# Fitting an antibody Fv to a Hyphomicrobiales integrase

The target is an integrase from Hyphomicrobiales, possibly just one domain of it: MNPEAIRQQLTLAERHIHSGEHRIARLHELASLLIFSGIGATDVMARLEQEERQQEMRKMDRGRLLAMLAWYERAEKDKPILV

The starting Fv, numbered sequentially along each chain: VH: QVQLQQSGTELKKPGASVKISCKATGYSLTDGKTEWIKQRPGHGLEWIGEINPGLGLINYNENFKGKATFTANTSSNTVYMQLSSLTSEDSAVYYCARFILGKLKDYWGQGTLVTVSA VL: DIVMTQSQKFMSTSVGDRVSVTCKASQNVFNLVAWYQEKPGQSPKTLIYSATKRFSGVPDRFTGSASGTDFTLTITNVQSEDLAEYFCQQLSSLPPTFGGGTKLEIK

Modelled complex:
């Protein structure tokens, strides 16, 4: 995978992380209000736990892509300059 | 106007029991849950449990099973907590509390002081 | 049970200052944390739910924040009426346990 493809994948990863943050924030508020109301939050809590696991996976994928890009940038810096 | 009014101060001897009332005004106690909270000086707040008379649901903190018993009288819009086999560890202020979703706000009773001494 | 630790039992500040009350959960509580205020001679009331959201009528100088299992209640532009004890509570697991409290003094 070349550096330009990595940057495109990073852009997509950031969008997925951002969307995940919004879903998690909504689930946190919904769960809190259900608990305070005494309605029961079991299904919402299960969904929240699943979403948090998926978010951690998205962040790890971003981390992998950032590491690959850093490797390419080091490799470019170490290239000999031909006169 | 939402209000929770608790019964007054209780002075008890060890081994006795006490029943604290919490009367709701402005909302039906069957529309949600009422919680009970214990506060001892220097020990902060401790959740005792909750009762939802409309759903027939009661949850106790395990530390209070056998100690606390919740009941309700829906015609008088009142919930009760009975504490049995009182010891000095039961000396505390006890609160009832209720959250109302439409107001996005909680309401607490004024507290009931229970003092257990020989 | 989930332990909620408020490491500062007492804090002192002045009118107009910014102060932060901290709370740490012993495990993930999914940001299901509430903050309570108990003024002298008054019953407690909830300030914050879902770690960051204010209940109705709570001034915007009270803000909640979260980072992992670390939770913070921040009061900006402290007023004399903010003299109180502040408690955190987790709502993710029964029993919904409280922190030990932090007494805020205003000099």
């Amino acid at each position: 995978m070349n550096p330009e493809a990595i940057r495109q994948q990073l852009t997509l990863a950031e969008r997925h992380i951002h969307s995940g943050e919004h879903r998690i924030a909504r689930l946190h508020e919904l769960a809190s209000l259900l608990i305070f109301s005494g309605i029961g939050a079991t299904d919402v809590m299960a969904r929240l736990e699943q979403e948090e696991r998926q978010q951690e996976m998205r962040k790890m994928d971003r981390g992998r892509l950032l590491a690959m890009l850093a490797w390419y940038e080091r490799a470019e810096k170490d290239k000999p300059i031909l006169v | 106007q939402v209000q929770l009014q608790q019964s007054g101060t209780e002075l008890k001897k060890p081994g006795a029991s006490v029943k604290i009332s919490c009367k709701a005004t402005g909302y039906s106690l069957t529309d949600g849950k009422t919680e009970w909270i214990k506060q001892r000086p220097g020990h902060g707040l401790e959740w005792i449990g909750e009762i939802n008379p409309g759903l027939g649901l009661i949850n106790y903190n395990e530390n209070f099973k056998g100690k606390a018993t919740f009941t309700a009288n829906t015609s008088s819009n009142t919930v009760y907590m009975q504490l049995s086999s009182l010891t000095s560890e039961d000396s505390a202020v006890y609160y009832c509390a209720r959250f109302i979703l439409g107001k996005l706000k909680d309401y607490w009773g004024q507290g009931t002081l229970v003092t257990v001494s020989a | 049970d989930i332990v909620m630790t408020q490491s500062q039992k007492f804090m002192s500040t002045s009118v107009g200052d910014r102060v932060s009350v901290t709370c740490k959960a012993s495990q993930n509580v999914f940001n299901l944390v509430a903050w309570y205020q108990e003024k002298p001679g008054q019953s407690p009331k909830t300030l914050i739910y879902s770690a960051t959201k204010r209940f109705s009528g709570v001034p915007d100088r009270f803000t909640g924040s979260a980072s992992g299992t670390d939770f913070t209640l921040t009061i900006t532009n402290v007023q004399s009426e903010d003299l109180a004890e502040y408690f955190c509570q987790q709502l993710s697991s029964l029993p919904p346990t409280f922190g030990g409290g932090t007494k805020l003094e205003i000099k």

None of these binders has been made or tested, and all structures and outcomes are computed predictions.

## Variant 1

What does heavy F99L, in CDR-H3, do to the starting design?

Prediction: It ranks worse, so the starting design stays. Leucine keeps the position hydrophobic but gives up the aromatic ring. Neither design can be placed reliably on the target, so contacts cannot explain the difference.

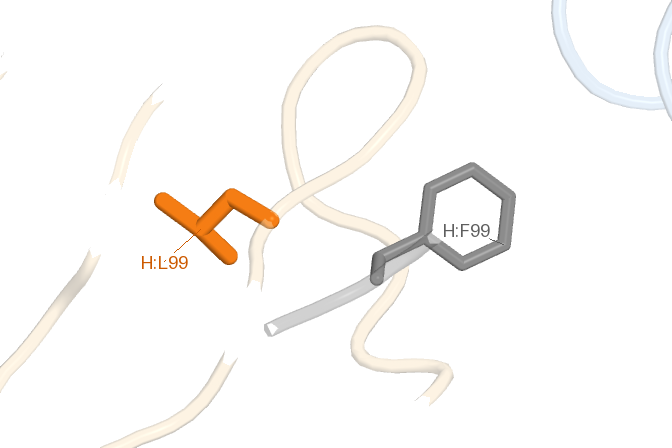
Heavy F99L, with the old binder laid onto the new pose, shows the old side chain in gray and the new in orange; target residues, blue in close-ups, are too distant to appear. Only one of the repeated predictions is pictured each time, with dashes for its possible hydrogen bonds; the description keeps to bonds found in a majority of the models.

## Variant 2

How does light N31R/Y49H, spanning CDR-L1 and the framework, compare with the start?

Prediction: It outperforms the start in silico, and both changes are kept. A credible binding arrangement now emerges. Light Arg31 rests against target His28, while light His49 hydrogen-bonds to target Ser32 and meets target Leu33 and Phe36. A ring that can hydrogen-bond plausibly suits this partly polar, partly greasy patch, but either change could be responsible.

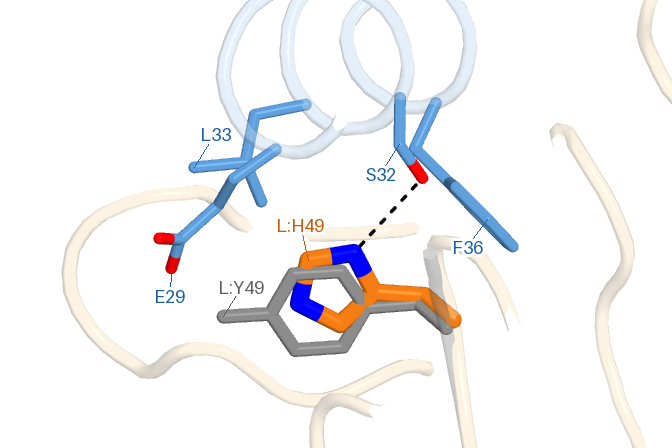
Light Y49H is shown with target Glu29, Ser32, Leu33 and Phe36.

## Variant 3

What follows from heavy D106Y, in CDR-H3?

Prediction: This variant is predicted to bind far more weakly than the best design so far and is dropped. Heavy Asp106 has no lasting contact with the target, yet replacing its small, charged side chain with a large ring leaves the Fv's placement uncertain. The contacts do not show why.

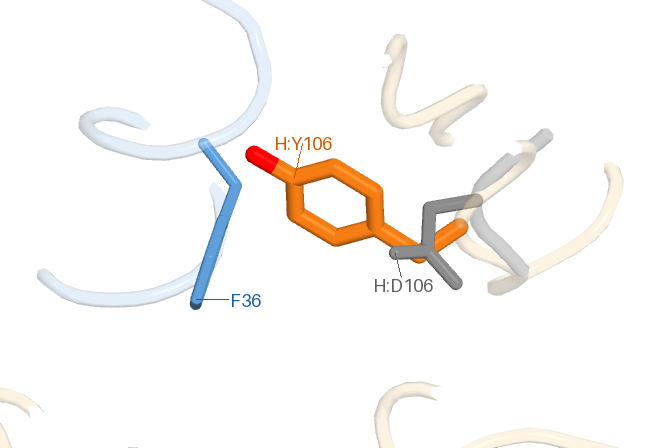
Heavy D106Y is shown with target Phe36.

## Variant 4

Does heavy L57I, in CDR-H2, make a difference?

Prediction: The ranking is essentially unchanged, and leucine stays. Neither isomer keeps in touch with the target, so moving the side chain's branch point probably matters little here.

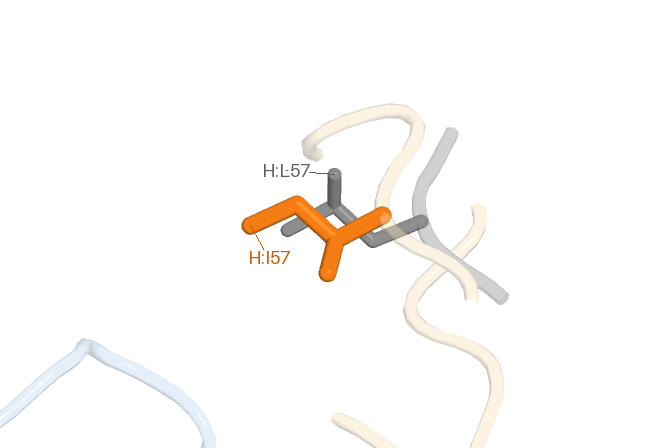
Heavy L57I is shown, with no target residue near enough to draw.

## Variant 5

How does heavy L55H fare together with light F30H/F55D?

Prediction: The combination ranks far worse and is discarded. Beforehand, light Phe30 in CDR-L1 lies against target Met45 and Glu49, and its backbone hydrogen-bonds to target His28. Light Phe55 in CDR-L2 meets target Phe36, while heavy Leu55 in CDR-H2 only grazes target Gly38. Afterward, no dependable arrangement remains. Making two hydrophobic contact residues polar is a likely cause, though the three changes are not separated.

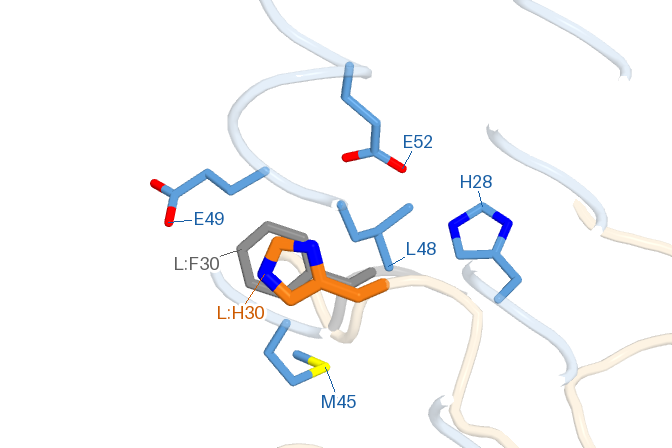
Light F30H, laid onto the earlier design's pose, appears with target His28, Met45, Leu48, Glu49 and Glu52.

## Variant 6

What happens when heavy D106Y accompanies light N28Y/F30Y?

Prediction: The variant is superior by the score, and all three tyrosines are carried forward. In CDR-L1, light Tyr28 hydrogen-bonds to target Glu52, which the shorter asparagine only brushes. Light Tyr30 retains the contact with target Met45, leaves Glu49, and lies against His28, Leu48 and Glu52. Heavy Tyr106 reaches target Phe36, as aspartate does not.

The neighbors adjust too. The backbone hydrogen bond to target His28 passes from light residue 30 to light Arg31, and heavy Phe99 gains contact with target Leu33. Light Ala34 parts from target Phe36, and light His49 loses its bond to target Ser32. Since heavy D106Y alone ranks far worse, its effect evidently depends on the accompanying light-chain changes.

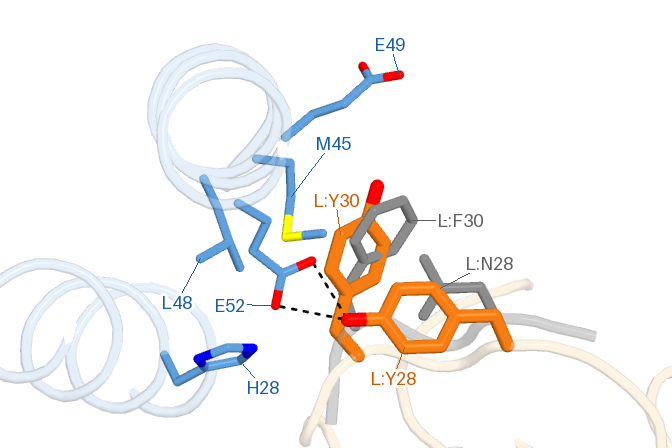
Light N28Y/F30Y is shown with target His28, Met45, Leu48, Glu49 and Glu52.

## Variant 7

What is the effect of heavy L101D, in CDR-H3?

Prediction: Weaker binding is expected, so leucine remains. Heavy Leu101 sits against target Leu33, whereas aspartate loses that contact and merely skims target Ser37. A short, charged side chain is probably a poor partner for this nonpolar spot on the helix.

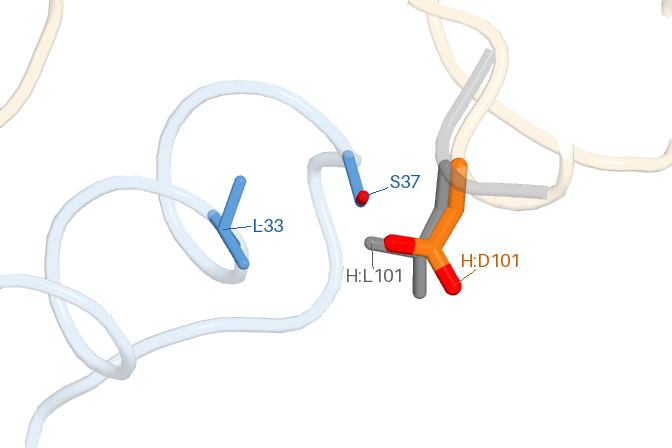
Heavy L101D appears with target Leu33 and Ser37.

## Variant 8

Where does heavy L101I rank when paired with light S50T, in CDR-L2?

Prediction: It ranks about level with the best design so far, and neither change is adopted. Heavy Ile101 only brushes target Leu33 and Ser37, in place of leucine's fuller contact with Leu33. Light Thr50, like serine, touches target His28 and hydrogen-bonds to target Ser32, and it also reaches target Glu29. A small loss and a small gain may cancel, or both changes may be nearly neutral.

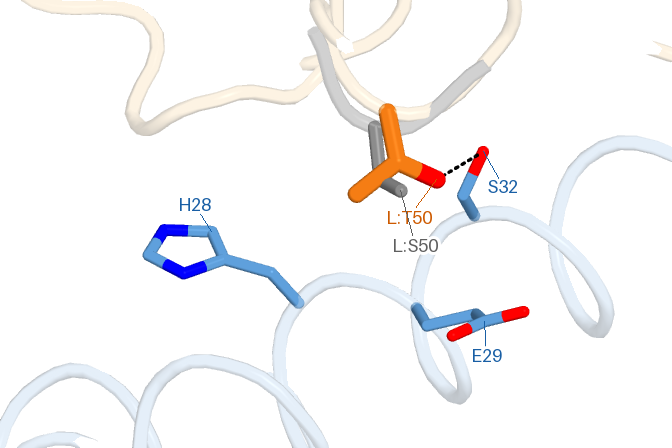
Light S50T is shown with target His28, Glu29 and Ser32.

## Variant 9

How does the design respond to light L91F, in CDR-L3?

Prediction: It is predicted to bind more tightly and becomes the best design so far. Light Phe91 keeps leucine's contacts with target Ile35 and Phe36 and extends to target Ser32. The broader ring seems to cover this largely hydrophobic surface better, even though light Leu32 loses touch with target Ala31.

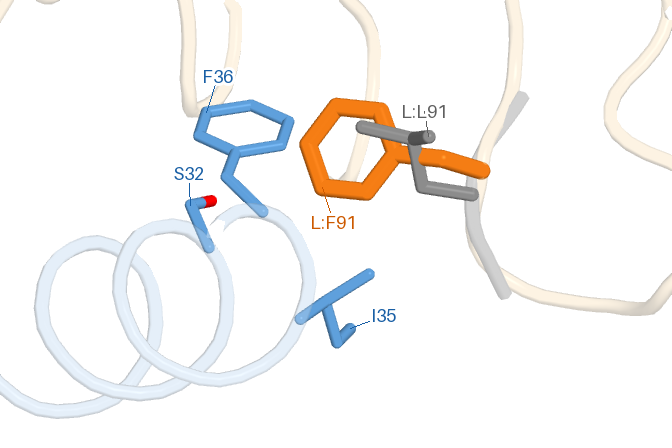
Light L91F appears with target Ser32, Ile35 and Phe36.

## Variant 10

What does light Y28P/R31Q do in CDR-L1?

Prediction: It underperforms by a wide margin in silico and is set aside. Light Tyr28 and Arg31 supply hydrogen bonds to target Glu52 and His28, respectively, and with both replaced the Fv has no convincing placement. Proline cannot donate a hydrogen bond and may reshape the loop, while glutamine may cover target His28 less well than arginine. Their separate costs are unknown.

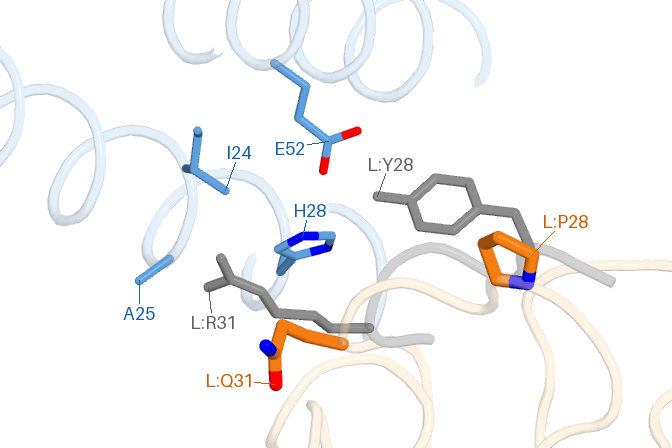
Light Y28P/R31Q is shown with target Ile24, Ala25, His28 and Glu52.

## Variant 11

How does light R31F/F91S compare with the best design so far?

Prediction: It is far inferior by the score and is not kept. The model no longer settles on a binding arrangement. Serine is probably too small to replace light Phe91 against target Ser32, Ile35 and Phe36, and a rigid ring may not fit where light Arg31 meets target His28. Either change could dominate.

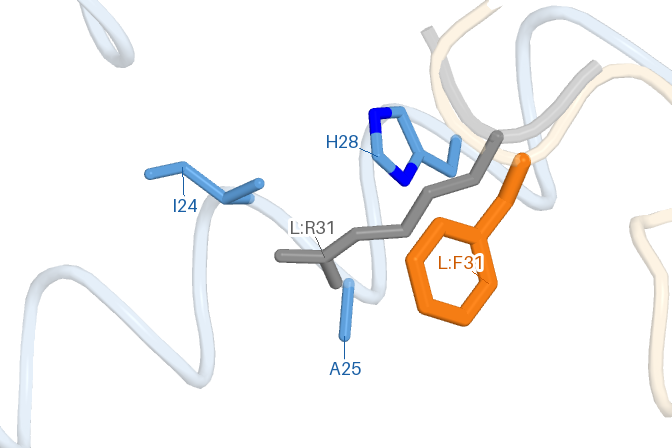
Light R31F appears with target Ile24, Ala25 and His28.

## Variant 12

What comes of light Y28G on its own?

Prediction: The variant ranks worse, so tyrosine stays. The hydrogen bond to target Glu52 disappears, and glycine makes no persistent contact in its place. This suggests that reaching Glu52 is useful, although extra loop flexibility could also contribute.

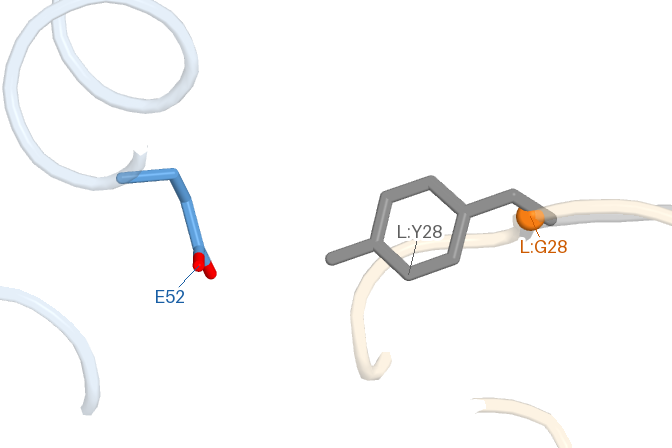
Light Y28G is shown with target Glu52.

## Variant 13

How does light R31T/L32E, at adjacent CDR-L1 positions, fare?

Prediction: Much weaker binding is predicted, and both changes are rejected. Light Arg31 and Leu32 both touch target His28, and Leu32 also meets target Met45; the variant cannot be positioned with confidence. Burying glutamate's charge beside methionine may be costly, and threonine lacks arginine's reach, but neither effect is isolated.

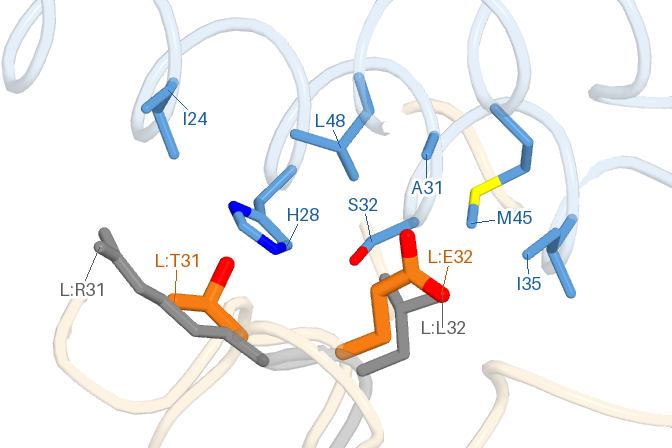
Light R31T/L32E, laid onto the earlier design's pose, appears with target residues including His28, Ala31, Ile35 and Met45.

## Variant 14

What is the outcome of light Y30F/F55D?

Prediction: The pair underperforms in silico and is left behind. Light Phe30 preserves tyrosine's contacts with target Met45, Leu48 and Glu52 and adds Glu49. Light Asp55, however, gives up phenylalanine's contact with target Phe36. Light Ser50 also loses its hydrogen bonds to target Ser32 and the His28 backbone, while heavy Leu104 gains contact with target Leu33. Losing the ring at light position 55 looks the likelier cause, though the missing hydroxyl at 30 may matter too.

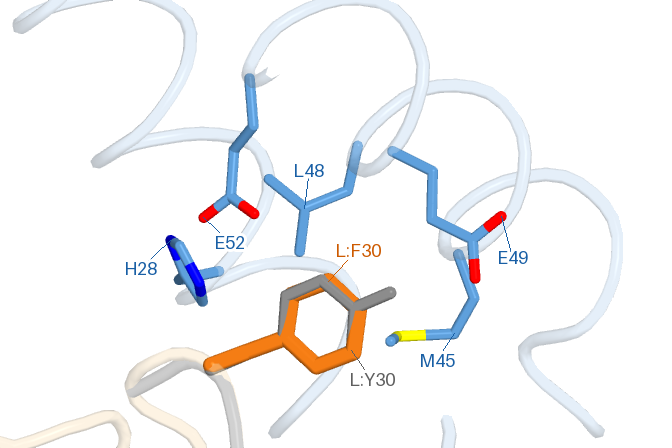
Light Y30F is shown with target His28, Met45, Leu48, Glu49 and Glu52.

## Variant 15

What happens with heavy F99W and light Y30H together?

Prediction: They rank far worse and are not adopted. Heavy Phe99 fits against target Leu33 and Phe36, and light Tyr30 against target Met45, Leu48 and Glu52, but the variant has no reliable binding geometry. Tryptophan may crowd the first site, or histidine may be too small and polar for the second.

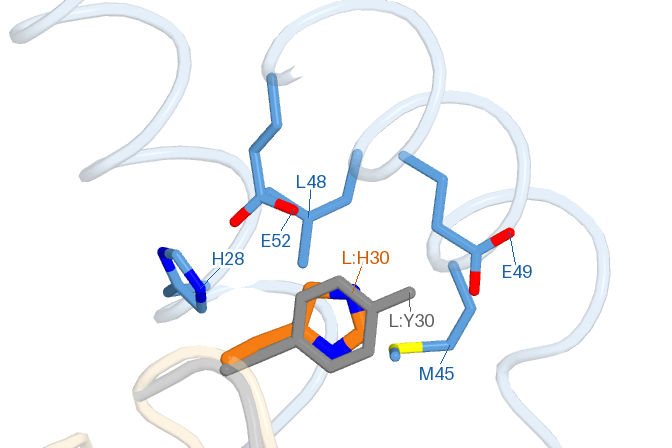
Light Y30H appears with target His28, Met45, Leu48, Glu49 and Glu52.

## The resulting design and what the target wants

Variant 9 is the best overall, carrying heavy D106Y and light N28Y/F30Y/N31R/Y49H/L91F. It ranks far better than the start, and its interface is predicted with moderate confidence.

Its sequence: VH: QVQLQQSGTELKKPGASVKISCKATGYSLTDGKTEWIKQRPGHGLEWIGEINPGLGLINYNENFKGKATFTANTSSNTVYMQLSSLTSEDSAVYYCARFILGKLKYYWGQGTLVTVSA VL: DIVMTQSQKFMSTSVGDRVSVTCKASQYVYRLVAWYQEKPGQSPKTLIHSATKRFSGVPDRFTGSASGTDFTLTITNVQSEDLAEYFCQQFSSLPPTFGGGTKLEIK

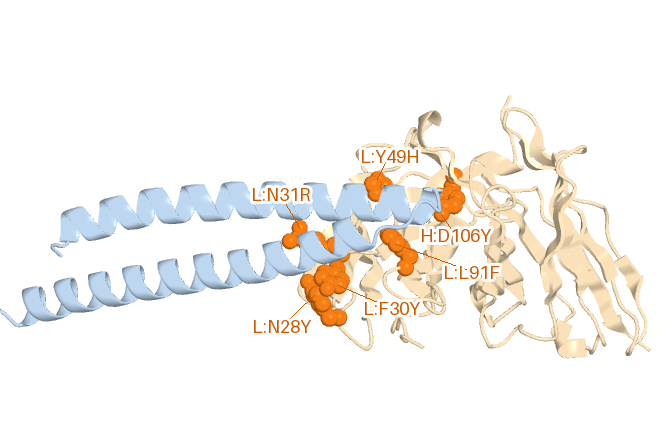
The final complex shows the target in pale blue and the binder in pale orange, with side chains that differ from the start as orange spheres.

The predictions favor aromatic and hydrophobic side chains around target Leu33, Ile35 and Phe36. Heavy Phe99 and Tyr106 and light His49, Phe55 and Phe91 gather around Phe36, while heavy Leu101 covers Leu33. Single changes support phenylalanine over leucine at light 91 and, in the starting design, at heavy 99, as well as leucine over aspartate at heavy 101. Heavy Tyr106 is supported only alongside light Tyr28 and Tyr30.

Across target His28, Met45, Leu48 and Glu52, the favored light CDR-L1 offers a long hydrogen-bond donor at 28, tyrosine at 30, arginine at 31 and hydrophobic leucine at 32, although only position 28 is examined alone. Light Ser50 adds hydrogen bonds to target Ser32 and the His28 backbone, heavy Lys33 bonds to the backbone of target Ile35, and light Lys53 lies against target Glu29.

The predictions disfavor variants that put acidic residues at hydrophobic contacts (heavy 101, light 32 and 55), glycine or proline at light 28, or histidine at light 30. Much of this evidence comes from combined changes, so it supports the overall pattern more firmly than any one substitution: keep the target's nonpolar surface covered, with hydrogen-bond partners in reach of its polar residues.